# Swapping side chains on a minibinder for the Niveibacterium ProP effector

A lone tryptophan sits in a loop near the start of the target, the ProP effector from Niveibacterium. The site it belongs to continues across largely nonpolar helical surface to a helix rich in lysine and arginine. The binder is a helical minibinder of 71 residues.

Target sequence, possibly one domain of the protein: MFRAWQPLAIGVDKQLIALHPEFPVKALKTALLIHTRSLPYYRNMAKATQRFALDGSIAGEVTDQQRKYASEQIGEIQRKRAEARRAAEEAEKARKAEELRQQKLQLLVSKFGGDKT

Starting binder: SSSEQKQKALEMLEGFDSFEDFFRALLKAMDEDPENPIDPENLAEVLARAAEKFGLSPEEAFIKVVKMLSQ

A model of the two together, with the target as the first chain:
Amino acid sequence: MFRAWQPLAIGVDKQLIALHPEFPVKALKTALLIHTRSLPYYRNMAKATQRFALDGSIAGEVTDQQRKYASEQIGEIQRKRAEARRAAEEAEKARKAEELRQQKLQLLVSKFGGDKT
Amino acid sequence: SSSEQKQKALEMLEGFDSFEDFFRALLKAMDEDPENPIDPENLAEVLARAAEKFGLSPEEAFIKVVKMLSQ
């Protein structure tokens, strides 16, 4: 069906719907959206000149504008992943710092809080 | 926001050993929190990341998504 991450022909959604009447249209369109929003797909789109039909035949071209868009999407995805990685690292540091702070507080309480009461 | 829901879904992904178990759990979580929907484009990104984690071929990922959404 999909040969690696080849750029897909314009109108491939209609072709999939016609070929697969056993599946809901919404399911086919959602699965296709997931496929075309994948980083490997954008990487191929950014370098490609041709689009392919489901049978592997050449079926259209990738324009300069479409290659530029794919390159921008790659950058955005990678930037968002780097931001998420840094945020996760900062959250882990904060969690560990708070955990250590709570351990120090508990030690202080056990040494001094028990004396009075 | 849909961006916060995407990030929560990506964190959730680390706890699963299969694409299907993750996707089923994600669909259940979305049904249980209809007031905070994830938009289709962010959902697509989450599922693309899941397919990448589990080493699914493009065809395998597509078929699994279609079948699970058809249930």

All structures and binding outcomes here are computed predictions, and none is measured in an experiment. Each step makes one or more swaps in the template, meaning the best design so far.

1. Binder L69, on helix 4, rests against target A27 and T30. Is there any binding benefit from L69Q? Result: None; it is predicted to be a severe liability. The variant cannot be placed reliably on the target, so its contacts are unknown. A likely reason is that glutamine brings a polar amide to a patch of methyl groups, where it would give up water for little in return. The template keeps L69.

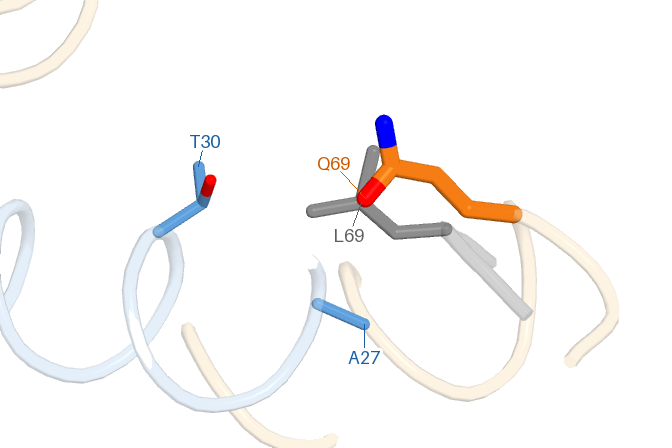
L69Q laid onto the earlier design's pose beside target A27 and T30, with the old side chain gray, the new one orange and target residues blue. These views use one predicted model apiece and draw its polar contacts as dashes; the text counts only contacts that most of the models share.

2. Binder E41, on helix 3, lies against target R37 and forms a salt bridge with it. What happens to binding with E41R? Result: Predicted binding stays about where it is. The arginine still touches R37, although two positive charges are now neighbours. This suggests that the salt bridge contributes little, perhaps because water screens the charges. The swap is not kept.

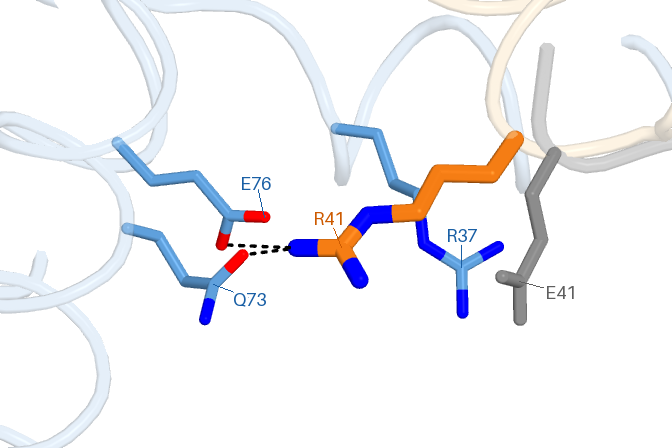
E41R with target R37, Q73 and E76.

3. Binder P58, on helix 4, nestles against target A4 and the tryptophan, W5. How does P58W affect complex formation? Result: Complex formation is predicted to be strongly disfavoured. No trustworthy bound arrangement emerges. The large indole may not fit where the compact proline ring meets the target loop, and losing proline may also alter the start of the helix. The template is unchanged.

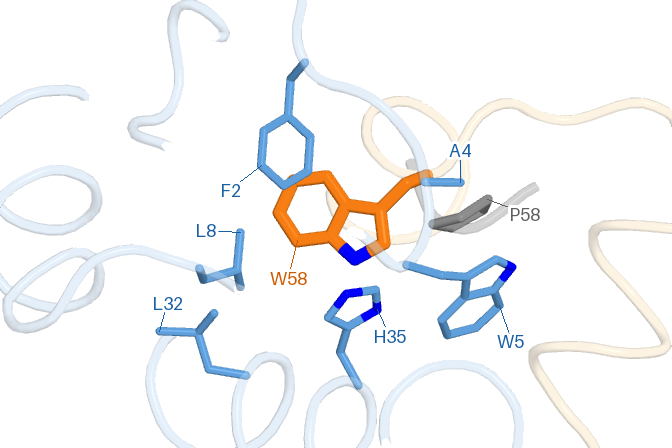
P58W among target F2, A4, W5, L8, L32 and H35.

4. Binder K6, on helix 1, sits close to another positive charge, target K80. Is K6M favourable or unfavourable for binding? Result: Highly favourable, by prediction. Methionine packs against K80. Elsewhere, binder Q7 gains contact with target A88, while binder F62 loses touch with target L28. The swap probably removes repulsion and supplies a flexible, neutral partner for the hydrocarbon stem of the target lysine. This variant becomes the template.

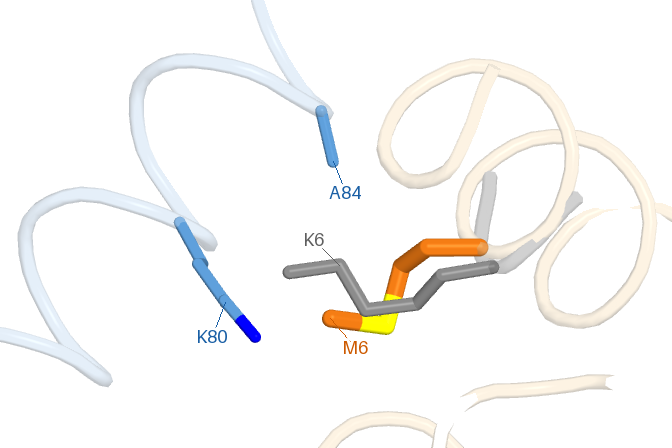
K6M near target K80 and A84, with the old binder laid onto the new pose.

5. Binder S70, near the end of helix 4, touches target P24 in a loop. Does S70I hurt binding? Result: Yes, it hurts predicted binding. Isoleucine reaches target F23 as well as P24. Binder E41 trades its salt bridge with target R37 for one with K80, binder S2 hydrogen-bonds to that lysine, and binder F62 regains target L28. The added contacts do not explain the decline, though a larger side chain here may nudge the binder into a poorer fit. S70 stays.

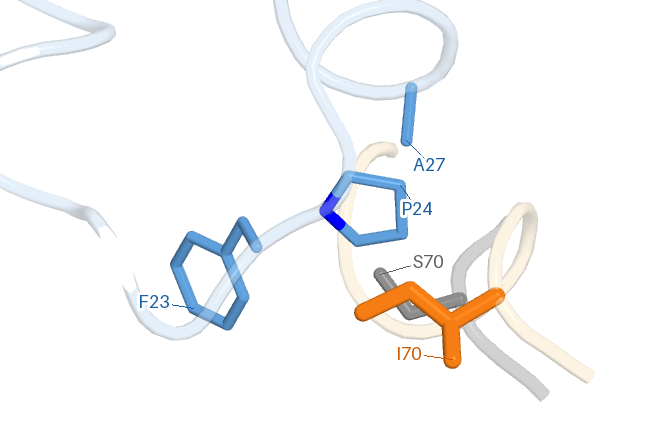
S70I beside target F23, P24 and A27.

6. Binder S3, on helix 1, touches target E83 and makes a hydrogen bond to it. Does S3E reduce affinity for the target? Result: Yes, it reduces the predicted affinity. Glutamate forms a salt bridge with target R79 but also brings its negative charge near E83. That repulsion and the lost hydrogen bond plausibly outweigh the new pairing in this pose. The swap is not carried into the next step.

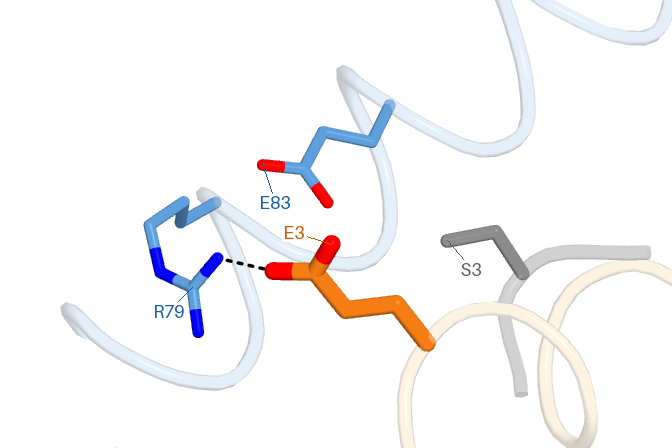
S3E with target R79 and E83.

7. Binder S3 bonds to target E83, while binder F62, on helix 4, sits among target F2, L16, A31 and L32. Does S3A/F62L bring any benefit? Result: None; the pair is a predicted liability. Alanine still touches E83 but cannot make the hydrogen bond. Leucine keeps F2, A31 and L32 and adds target H35, but no longer reaches L16. Either the missing bond or a less well filled hydrophobic pocket could be responsible. Neither swap is kept.

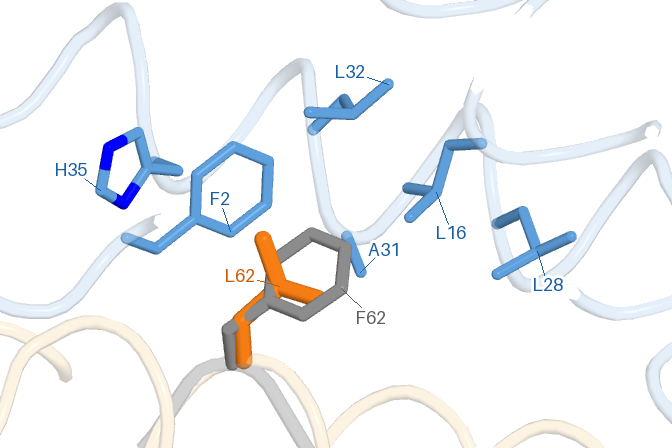
F62L among target F2, L16, L28, A31, L32 and H35.

8. Binder D39, in a loop, forms a salt bridge with target K80. If D39S is introduced, what happens to binding? Result: Computed binding stays put. Serine has no lasting contact with the target, so the bridge appears dispensable. Charge pairs on a surface often gain little over the same charges surrounded by water. The template retains D39.

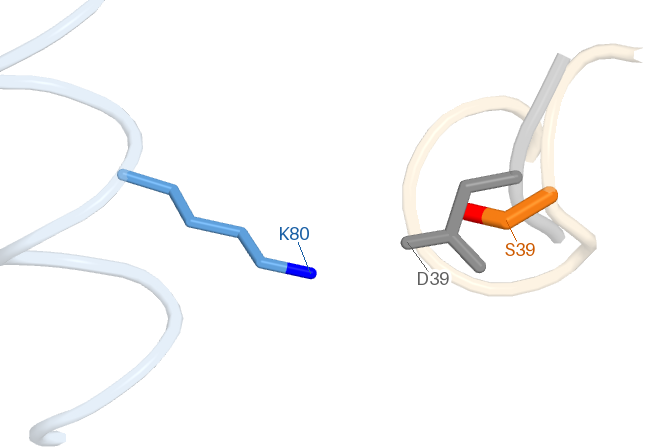
D39S near target K80.

9. Binder S70 still lies against target P24. What does S70R do to complex formation? Result: Complex formation is predicted to be disfavoured. Arginine contacts target F23 and P24, and binder F62 again picks up target L28. Since nonpolar isoleucine and charged arginine both do worse than serine, size is a more plausible cause than charge. The template stays as it is.

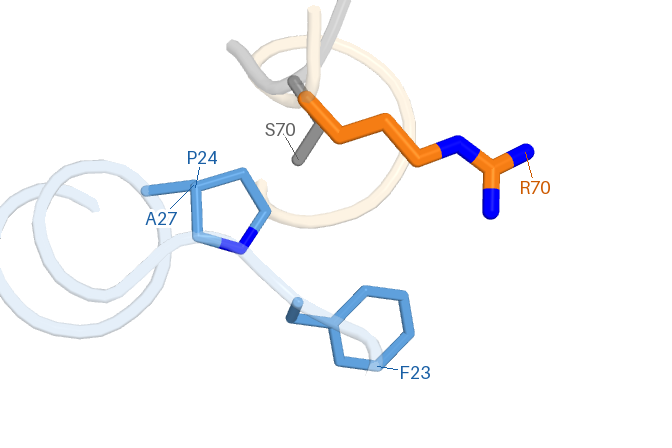
S70R beside target F23, P24 and A27.

10. Binder E41 leans on target R37 and pairs with its charge, and binder P58 touches target W5. Is E41D/P58L favourable or unfavourable? Result: Unfavourable for predicted binding. The shorter aspartate keeps the salt bridge but loses the packing. Leucine spreads over target F2, R3 and W5, and binder S2 gains a hydrogen bond to target K80. Steps 2 and 3 make the loss of proline the likelier cause, but neither swap is tested alone. Both are dropped.

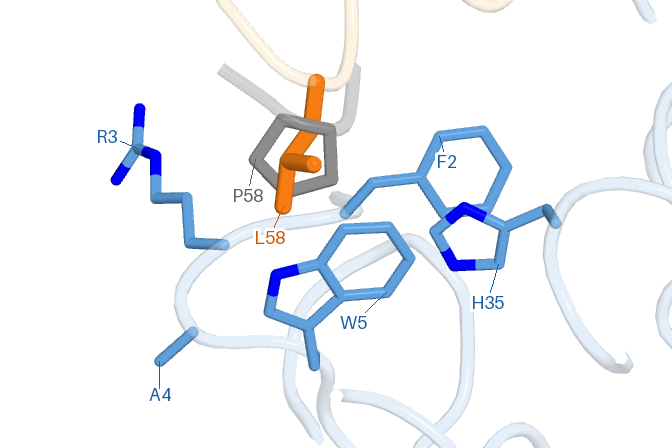
P58L with target F2, R3, A4, W5 and H35.

11. Binder E45, on helix 3, makes a salt bridge with target R81. Does E45A harm binding? Result: Yes, modelled binding suffers. Alanine only grazes R81. Binder A48, F62 and V65 gain contact with target S38, L28 and I34, respectively, while binder L43 leaves I34. The rearranged packing apparently cannot replace the charge pair, which seems to matter more than those made by binder D39 and E41. E45 remains.

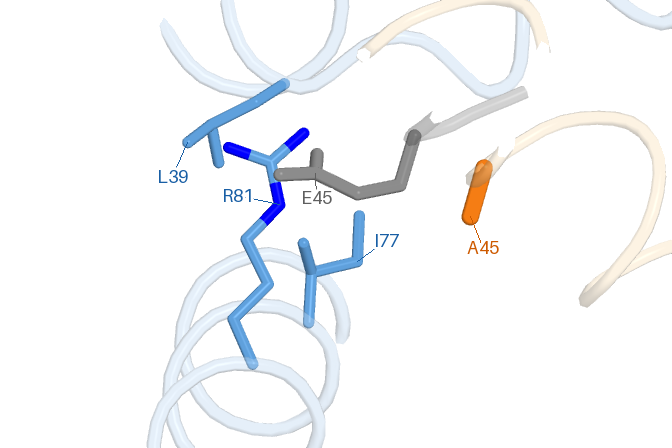
E45A near target L39, I77 and R81.

12. Binder L43, on helix 3, presses against target I34. Does L43F lower affinity? Result: Yes, it is expected to lower it. Phenylalanine keeps the I34 contact, binder A48 meets target S38, and binder R49 meets target R81. These contacts offer no clear explanation, although a broad, rigid ring may fit less comfortably than leucine. The template keeps L43.

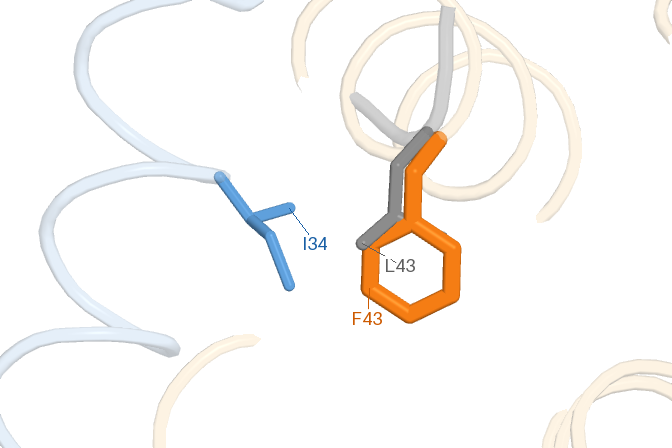
L43F beside target I34.

13. Binder P58 meets target W5, and binder L69 covers target A27 and T30. Is anything gained from P58A/L69T? Result: No, the pair is a liability for predicted binding. Alanine still touches W5, whereas threonine holds A27 but loses T30. Binder N42 gains a hydrogen bond to target K80. Reduced nonpolar coverage at binder position 69 would agree with step 1, but removing the proline could also contribute. Neither swap goes forward.

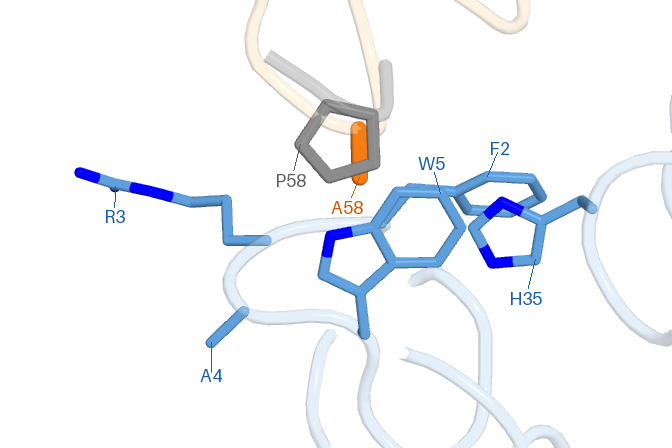
P58A with target F2, R3, A4, W5 and H35.

14. Binder A48, on helix 3, only brushes target S38. How does binding respond to A48T? Result: Predicted binding increases. Threonine hydrogen-bonds to S38 and rests on target P40. Binder S2 and N42 gain hydrogen bonds to target K80, while binder E41 stops packing against target R37. The slightly larger side chain probably fills a gap that alanine leaves open. The template now carries K6M/A48T.

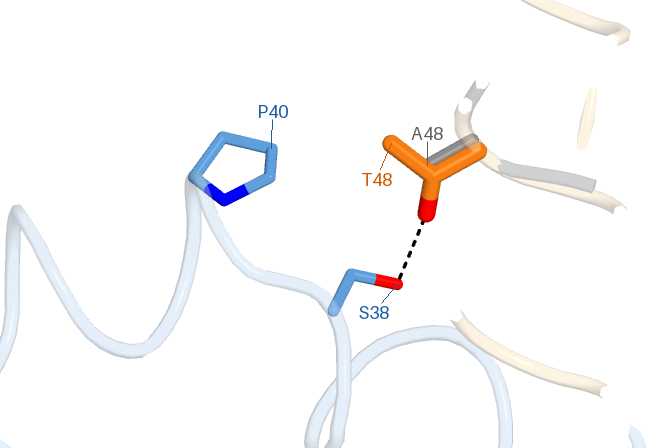
A48T with target S38 and P40.

15. In this template, binder D39 still pairs with target K80. What effect does D39S have on complex formation now? Result: It is predicted to leave complex formation essentially unaffected. The salt bridge disappears, and serine finds no stable partner on the target. The same outcome in two backgrounds strengthens the inference that this bridge adds little. The swap is not adopted.

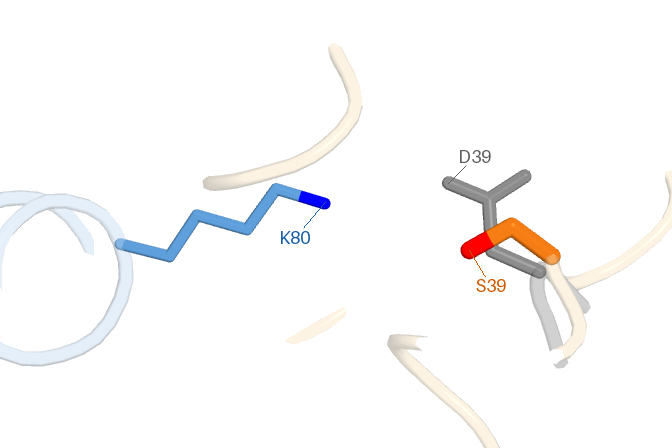
D39S and target K80.

16. Binder T48 bonds to target S38 and touches target P40, while binder K67, on helix 4, lies against target F23. Is T48A/K67E favourable or unfavourable? Result: Very unfavourable, by prediction. Alanine makes no persistent target contact, while glutamate still touches F23. Undoing step 14 probably explains part of the drop. Its size hints that glutamate, with its shorter hydrocarbon stem and opposite charge, also suits this spot less than lysine, but K67E is not tested alone. The template is unchanged.

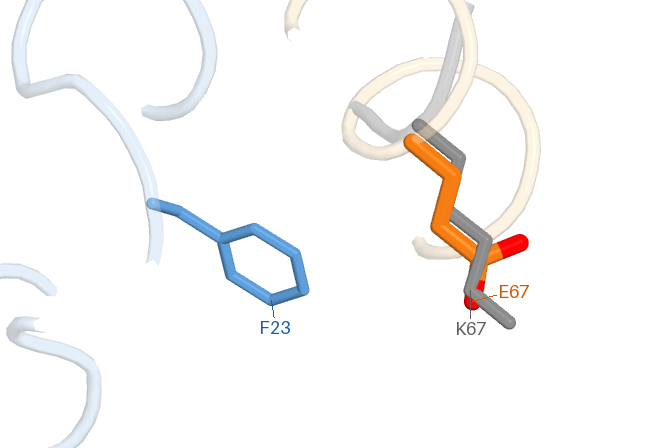
K67E beside target F23.

17. Binder F62 now sits among target M1, F2, A31 and L32. Does F62I hurt binding? Result: Yes, it badly hurts predicted binding. Isoleucine touches only target F2 and H35, and binder N42 loses its hydrogen bond to target K80. Being hydrophobic is apparently not enough: a shorter side chain that branches near the backbone seems unable to span the pocket as the aromatic ring does. F62 stays.

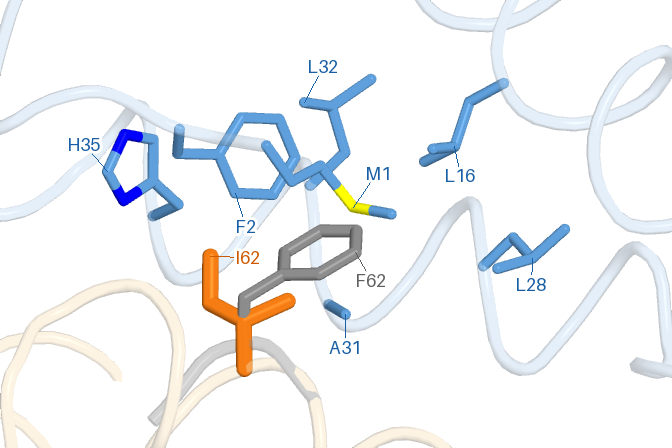
F62I among target M1, F2, L16, L28, A31, L32 and H35.

18. Binder S3 hydrogen-bonds to target E83, and binder T48 engages target S38 and P40. Does S3E/T48V reduce affinity? Result: No, it raises the predicted affinity. Valine gives up the hydrogen bond and packs against target W5 and P40. Glutamate lies along target K80, R81 and A84, with no close approach to E83. Binder M6 shifts from K80 to R81, binder E41 packs against target R37 and I77, and binder S2 and N42 lose their bonds to K80. Because S3E alone does worse in step 6, valine's nonpolar fit may drive the gain, but glutamate has different neighbours here, so the credit cannot be assigned. Both swaps enter the template.

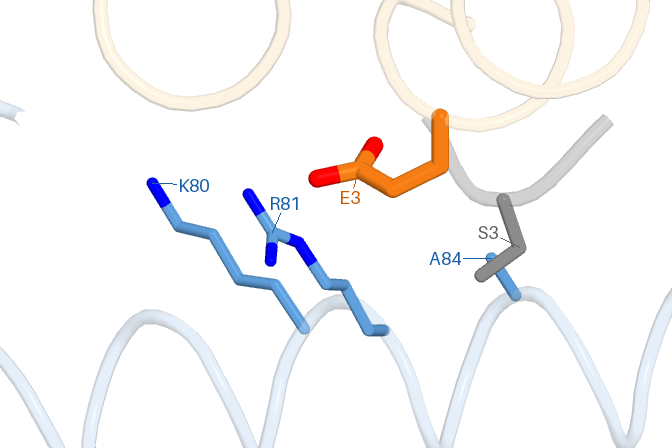
S3E near target K80, R81 and A84, with the old binder laid onto the new pose.

The best design overall is that of step 18, which differs from the start by S3E/K6M/A48V. Its predicted binding is far better than that of the starting binder, and its interface is modelled with confidence.

Final binder: SSEEQMQKALEMLEGFDSFEDFFRALLKAMDEDPENPIDPENLAEVLVRAAEKFGLSPEEAFIKVVKMLSQ

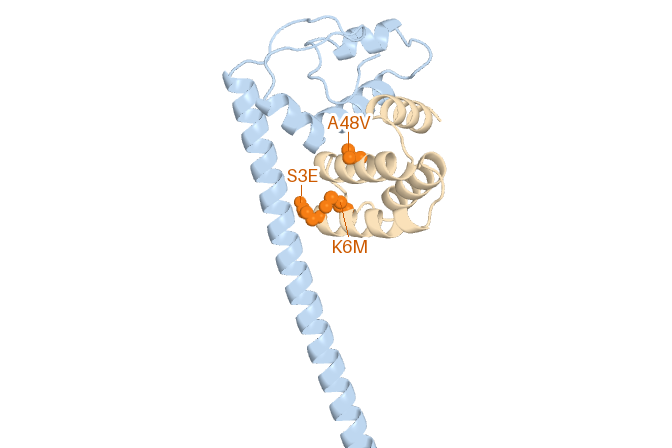
The whole final complex, with the target pale blue, the binder pale orange and the side chains that differ from the start as orange spheres.

Against this target, the predictions favour a binder whose helix 4 closely matches the nonpolar surface. That means an aromatic F62 in the pocket around target F2, A31 and L32, a leucine at position 69 over target A27 and T30, and a compact P58 against target W5. Binder position 70 does best small, and K67 is the safer choice beside target F23.

On helices 1 and 3, the predictions favour neutral methionine over lysine at binder position 6, near target K80 and R81, and an acidic E45 paired with that arginine. Binder position 48 prefers something a little larger than alanine that reaches target P40: threonine, or valine together with glutamate at position 3. The salt bridges from binder D39 and E41 appear to matter less.

The swaps to avoid, by these predictions, are extra bulk at binder positions 43, 58 and 70, a smaller aliphatic residue at 62, a polar one at 69, loss of the charge at 45, and glutamate at 3 when it ends up beside target E83.